# A nanobody interface with a clostridial toxin

The starting design is a nanobody (VHH) that rests mainly through its CDR2 and CDR3 loops on the cytotoxic translational repressor of a toxin-antitoxin stability system from Clostridia. All structures and effects on binding described here are computed, not measured.

Target sequence: MTRRFRSTRKFDKQFKQLTSKTFKQAQKTIEIFMSDPTHPSLRYKKIQGTDNFYEISVNMSIRIIIEITIEASDQINTLYIIGTHDDVFPPK

Starting nanobody: QVQLQESGGGLVQPGSSLRLSCAASGFTFEDHHMAWVRQAPGKGPEWVSSISGEGVVTWYATSVKGRFSISRDNPSKTLYLQMNSLRPEDSAVYYCARALELGPDGRIDYRGQGTQVTVSS

Residues are numbered sequentially along each chain, not by an antibody scheme. CDR2 lies against a helical face of the target that includes Asp12, Phe15, Lys16, Phe23 and Met34, while CDR3 follows the target strand formed by Arg4, Phe5 and Arg6. Outside these loops, nanobody Asp31 and Lys65 form salt bridges with target Arg9 and Glu31, respectively. Every mutation is in the nanobody, and each variant is compared with the baseline, the best design up to that point.

## The helical face and the neighboring strand

The first variant is Val56Ile + Thr58Leu + Trp59Leu. Val56 sits among target Asp12, Phe15, Lys16 and Phe23, Thr58 grazes target Gln27, and Trp59 covers target Phe5 and Met34. The variant scores below the baseline. Ile56 gains a backbone hydrogen bond to Gln27 but leaves Asp12, Leu58 remains peripheral, and Leu59 reaches only Met34. The lost packing may outweigh the new bond.

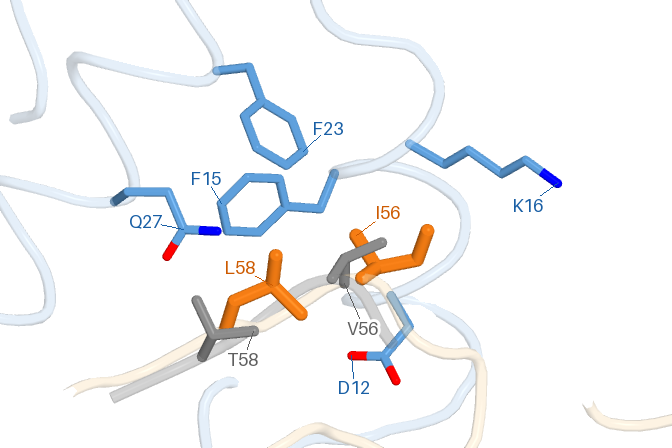
Val56Ile and Thr58Leu near target Asp12, Phe15, Lys16, Phe23 and Gln27, with old side chains gray, new ones orange and target residues blue. Each close-up shows one of several predicted models, with close polar atoms joined by dashes; only those that persist from model to model count as bonds in the text.

Glu54Gln + Leu102Ile + Asp105Leu alters both loops. Glu54 contacts target Asp12 and pairs with Lys16, Leu102 shares a backbone hydrogen bond with target Phe5, and Asp105 meets target Thr2 and Arg4. The combination is predicted to impair binding severely. It yields no reliable pose, so contacts cannot explain the result, although neutralizing Glu54 would remove a salt bridge.

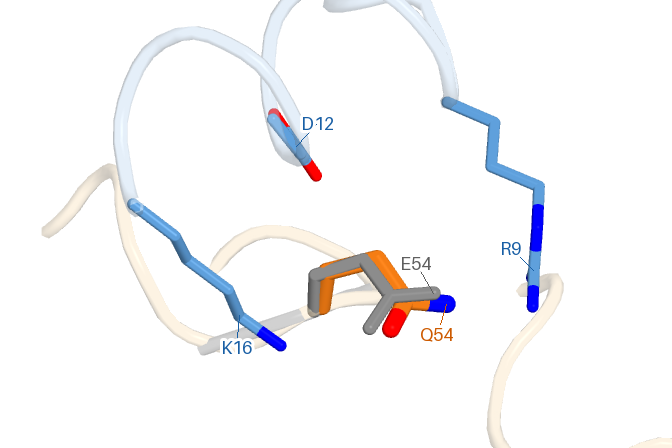
Glu54Gln beside target Arg9, Asp12 and Lys16.

Val56Phe + Leu102Phe + Arg107Gln places aromatic rings at the helical contact and beside target Phe5. It also replaces Arg107, which lies on target Arg4, close to the similarly charged Arg6, and pairs with target Glu71. This variant is computed to be strongly unfavorable, and its placement is uncertain. Crowding by either ring and loss of the salt bridge are both plausible causes.

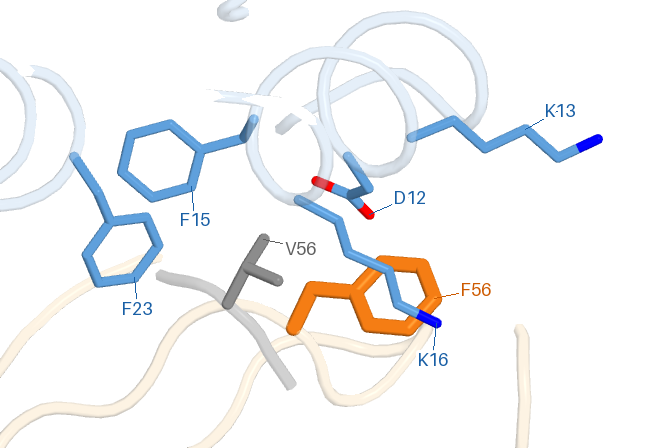
Val56Phe among target Asp12, Phe15, Lys16 and Phe23.

## Charged contacts along the strand

Glu101Leu + Arg107Tyr removes the nanobody's link to target Glu71 together with Glu101, which lies along target Arg4, Phe5 and Arg6 and forms salt bridges with both arginines. The result scores far below the baseline, with no dependable arrangement of the complex. Leucine could supply packing, but it cannot offset the strand's positive charge.

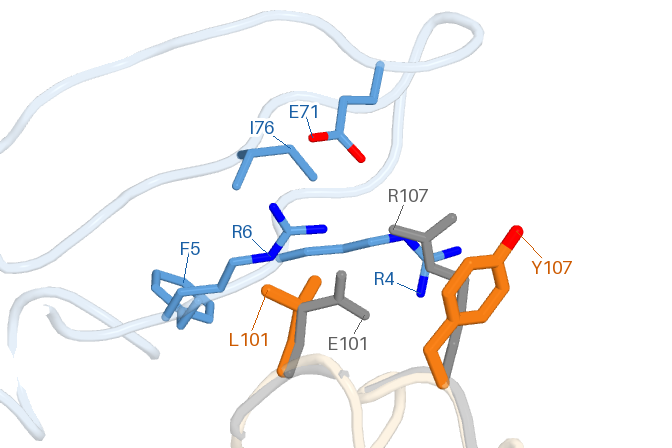
Glu101Leu and Arg107Tyr, overlaid on the baseline pose, near target Arg4, Phe5, Arg6 and Glu71.

Glu101Ala + Asp105Gly trims two acidic side chains, the first paired with the target's strand arginines and the second resting on target Thr2. A large loss of binding is predicted, and the pose is unresolved. Because nanobody Arg107 is retained, the loss of negative charge beside a basic surface is a reasonable suspect.

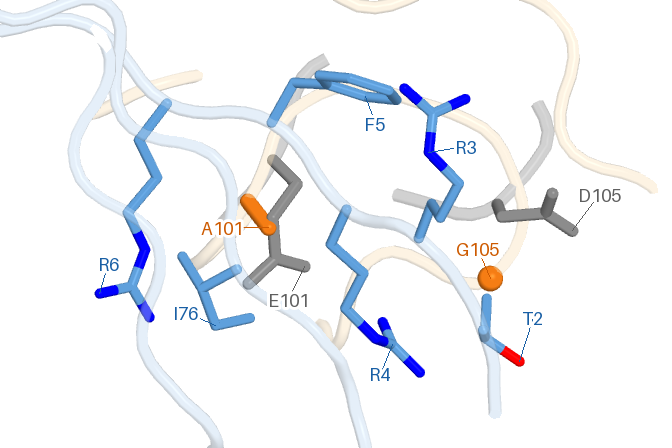
Glu101Ala and Asp105Gly along target Thr2, Arg4, Phe5 and Arg6.

In Glu101Val + Arg107Asp, the partner of target Arg4 and Arg6 becomes hydrophobic and the partner of target Glu71 becomes acidic. The pair is computed to be highly unfavorable. No trustworthy contacts emerge, but an acid at 107 apparently cannot stand in for one at 101, and it may repel Glu71.

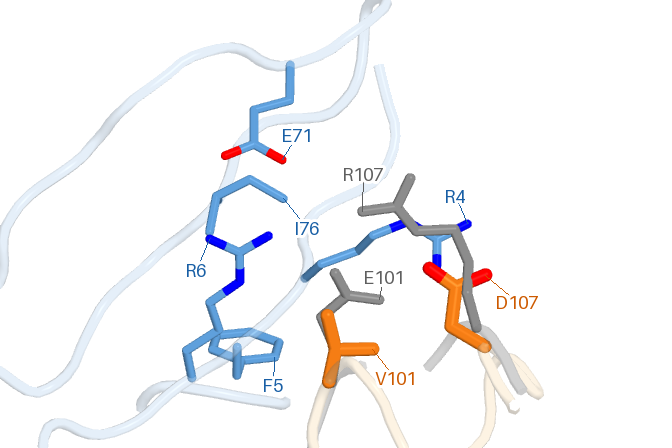
Glu101Val and Arg107Asp near target Arg4, Arg6 and Glu71.

## CDR2 against the helices

Glu54Lys + Trp59Met reverses the charge facing target Lys16 and replaces the ring spanning target Phe5 and Met34. It scores far below the baseline, which is still the starting design, and cannot be positioned with confidence. Repulsion between the new lysine and target Arg9 and Lys16 may contribute.

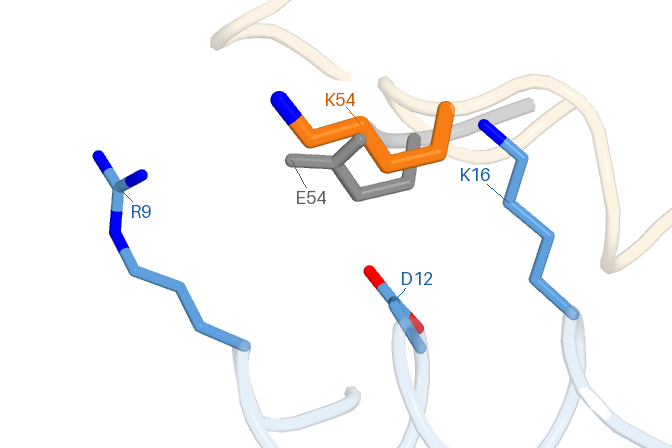
Glu54Lys beside target Arg9, Asp12 and Lys16.

Val56Ala + Trp59Leu shrinks both the valine that reaches target Phe15 and Phe23 and the tryptophan over target Phe5 and Met34. The variant is predicted to improve binding and becomes the baseline. Ala56 gives up Phe23 but keeps target Asp12, Phe15 and Lys16, Leu59 keeps Met34, and nanobody Thr58 gains a backbone hydrogen bond to target Gln27. Since the first variant also carries Leu59, their difference lies at positions 56 and 58. Alanine may let the loop settle closer to the helices.

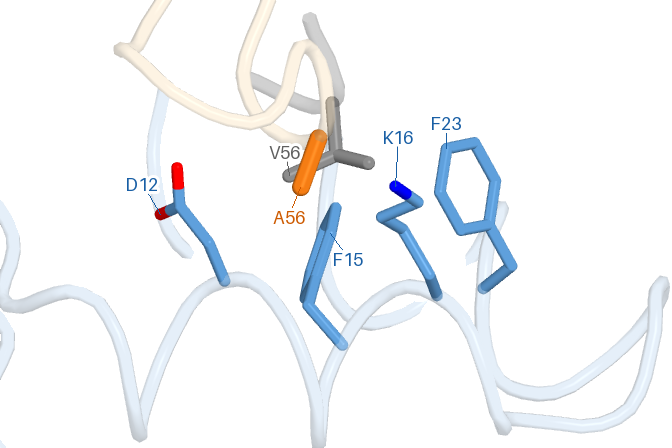
Val56Ala among target Asp12, Phe15, Lys16 and Phe23.

## The Phe15 patch and the CDR3 flank

Ala56Asn + Arg107Glu introduces an amide where alanine touches target Asp12, Phe15 and Lys16, and reverses the charge paired with target Glu71. Predicted binding is greatly impaired, and no credible pose is found. Asparagine may fit poorly against Phe15, while glutamate would face another acid.

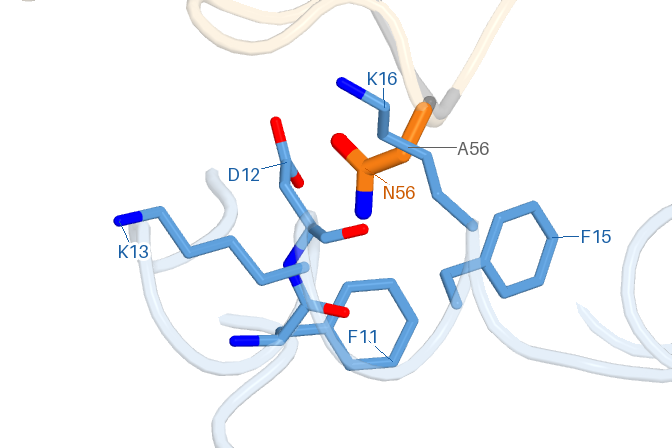
Ala56Asn, overlaid on the baseline pose, near target Asp12, Phe15 and Lys16.

Asp105Gln + Arg107Gly changes the residue on target Thr2 and deletes the side chain contacting target Arg4 and Glu71. It scores far below the baseline, leaving the geometry undetermined. Nanobody Glu101 is intact here, which suggests that the packing and salt bridge of Arg107 are worth more than relief from its like-charged neighbors, though Gln105 could also be responsible.

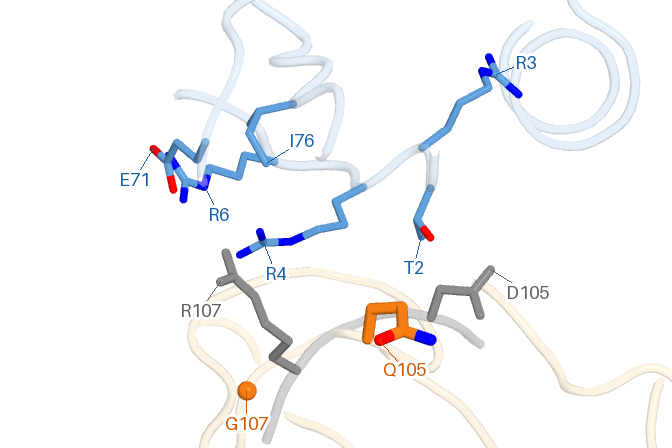
Asp105Gln and Arg107Gly near target Thr2, Arg4, Arg6 and Glu71.

## The surface around target Asp12

His33Phe + Gly53Tyr + Val57Ile enlarges three residues. His33 only brushes target Arg6 and Ser7, Gly53 scarcely reaches target Asp12, and Val57 rests on target Phe11 in this baseline. The set is computed to be favorable and is carried forward. Phe33 packs against Arg6 and Ser7, and Ile57 stays on Phe11. Tyr53 covers target Thr8, Arg9 and Asp12, with a backbone hydrogen bond to Asp12, and nanobody Glu30 gains one to Arg9. The rings probably fill underused space, although no mutation can be credited alone.

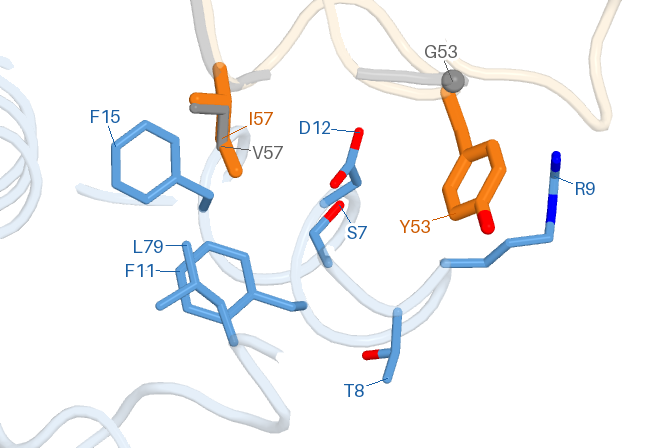
Val57Ile and Gly53Tyr near target Thr8, Arg9, Phe11 and Asp12.

Glu54Ile + Asp105Gly removes two acids. Glu54 now pairs with target Arg9 and makes backbone hydrogen bonds to Asp12 and Lys16, while Asp105 still meets target Thr2 and Arg4. The variant scores above the baseline and replaces it. Ile54 preserves those hydrogen bonds and lies against target Asp12, Lys13 and Lys16, plausibly exploiting the lysines' hydrocarbon stems. Gly105 loses Thr2 but keeps the backbone bond to Arg4. Its acceptance here points to Glu101Ala as the likelier liability in the earlier pairing.

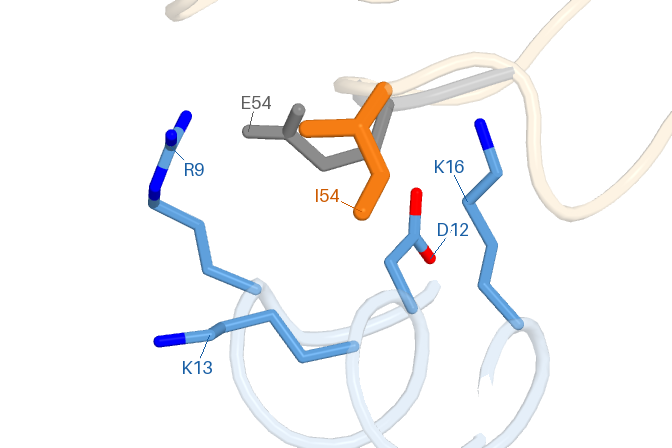
Glu54Ile beside target Arg9, Asp12, Lys13 and Lys16.

Phe33His + Ile54Glu restores two starting residues, replacing the ring on target Arg6 and Ser7 and the isoleucine on target Asp12, Lys13 and Lys16. The reversion is predicted to impair binding. Glu54 recovers the salt bridge to target Arg9 but stops packing against Lys16, and His33 retains only Ser7. Nanobody Ile57 also trades target Phe15 for Ile30. Nonpolar coverage seems to matter more here than the added charge pair.

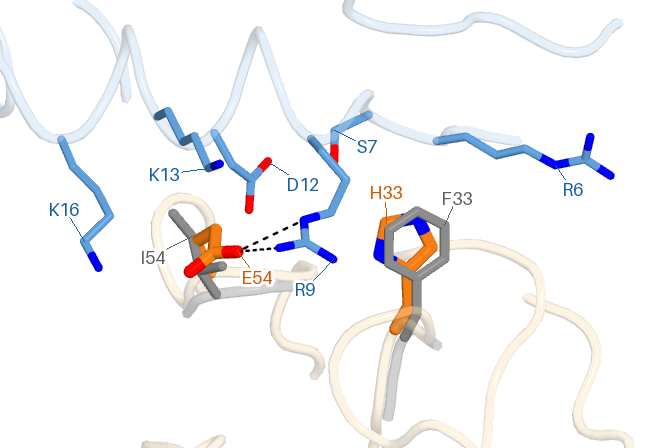
Ile54Glu and Phe33His near target Arg6, Ser7, Arg9 and Lys16.

Ser52Tyr + Ala56Tyr substitutes rings for the serine hydrogen-bonded to target Asp12 and the alanine tucked against target Phe15. This is computed to be strongly unfavorable, and the nanobody shifts. Tyr52 bonds to target Ser7 and Asp12 and touches Phe15, but Tyr56 leaves its patch and merely skims target Gln27 and Glu31. Nanobody Glu30, Phe33 and Tyr53 lose contacts with target Arg9, Ser7 and Thr8, respectively. Despite gains elsewhere, the added bulk appears incompatible with the previous fit.

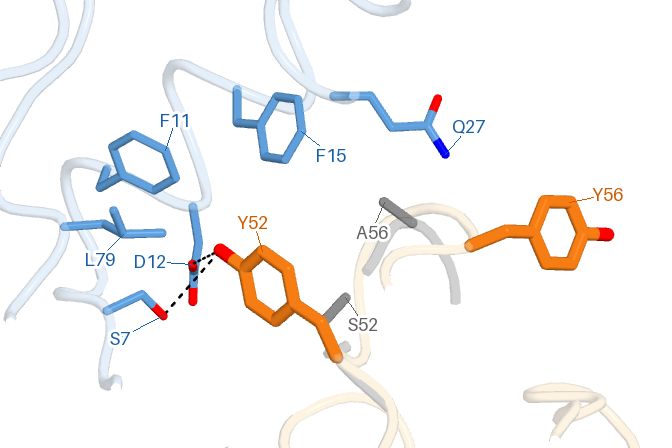
Ser52Tyr and Ala56Tyr, with the baseline overlaid on the variant's pose, near target Ser7, Asp12, Phe15 and Gln27.

Ser52Glu + Leu102Glu puts acids at the hydrogen bond to target Asp12 and the backbone pairing with target Phe5. The variant scores far below the baseline and has no well-defined pose. Repulsion between Glu52 and Asp12 is one possible explanation.

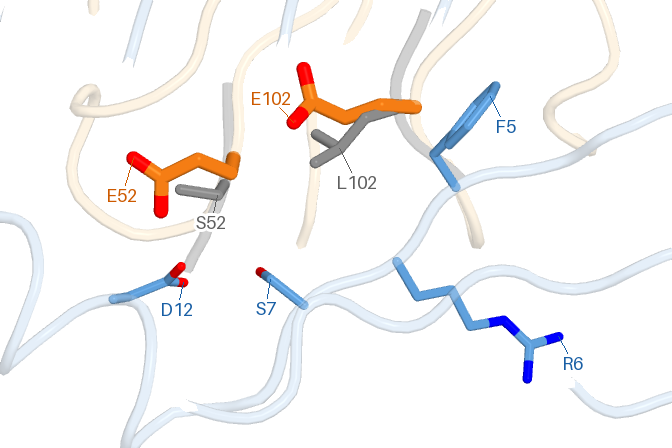
Ser52Glu and Leu102Glu near target Phe5, Arg6, Ser7 and Asp12.

Tyr53Gly + Ala56Val removes the ring over target Thr8, Arg9 and Asp12 and enlarges the alanine on target Asp12, Phe15 and Lys16. Binding is predicted to suffer greatly. Val56 adds no partners, Gly53 hardly meets the target, and nanobody Glu30 and Ser52 lose their hydrogen bonds while Phe33 leaves target Ser7. The tyrosine may support these surrounding contacts, though valine could also displace the loop.

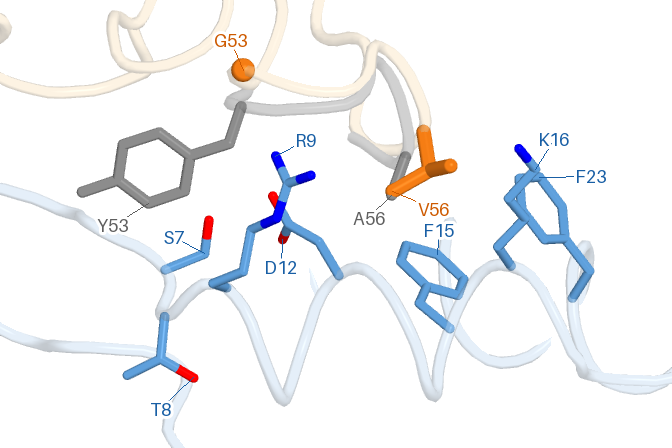
Ala56Val and Tyr53Gly near target Thr8, Arg9, Asp12, Phe15 and Lys16.

## The interface as a whole

The best design carries His33Phe + Gly53Tyr + Glu54Ile + Val56Ala + Val57Ile + Trp59Leu + Asp105Gly. It scores far above the starting design, and its interface is predicted with confidence.

Final nanobody: QVQLQESGGGLVQPGSSLRLSCAASGFTFEDHFMAWVRQAPGKGPEWVSSISYIGAITLYATSVKGRFSISRDNPSKTLYLQMNSLRPEDSAVYYCARALELGPGGRIDYRGQGTQVTVSS

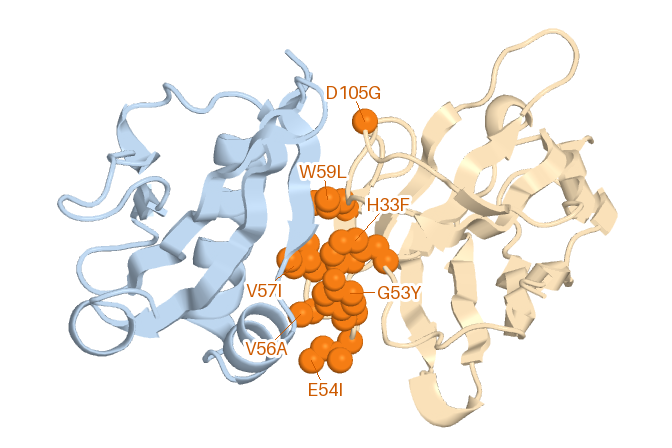
The final complex, with the target pale blue, the nanobody pale orange and side chains that differ from the start as orange spheres.

Along the strand, the predictions favor keeping nanobody Glu101 against target Arg4 and Arg6, and nanobody Arg107 paired with target Glu71. Backbone hydrogen bonds from nanobody positions 100, 102 and 105 complete this contact, and glycine suffices at 105.

Toward the helices, they favor aromatic residues at nanobody positions 33 and 53, covering target Arg6 through Arg9, and small residues at 52 and 56: serine to bond with target Asp12 and alanine to fit against target Phe15. Aliphatic side chains suit position 54 on the target's lysines, 57 on its Phe11 and Phe15, and 59 on its Met34, flanked by the salt bridges of nanobody Asp31 and Lys65.

The predictions argue against bulk at 52 and 56, an acid at 52, a positive charge at 54, and removal of the charges at 101 and 107. Every variant replacing Leu102 also fares poorly. Because the mutations all occur in combination, these preferences for individual positions remain inferences.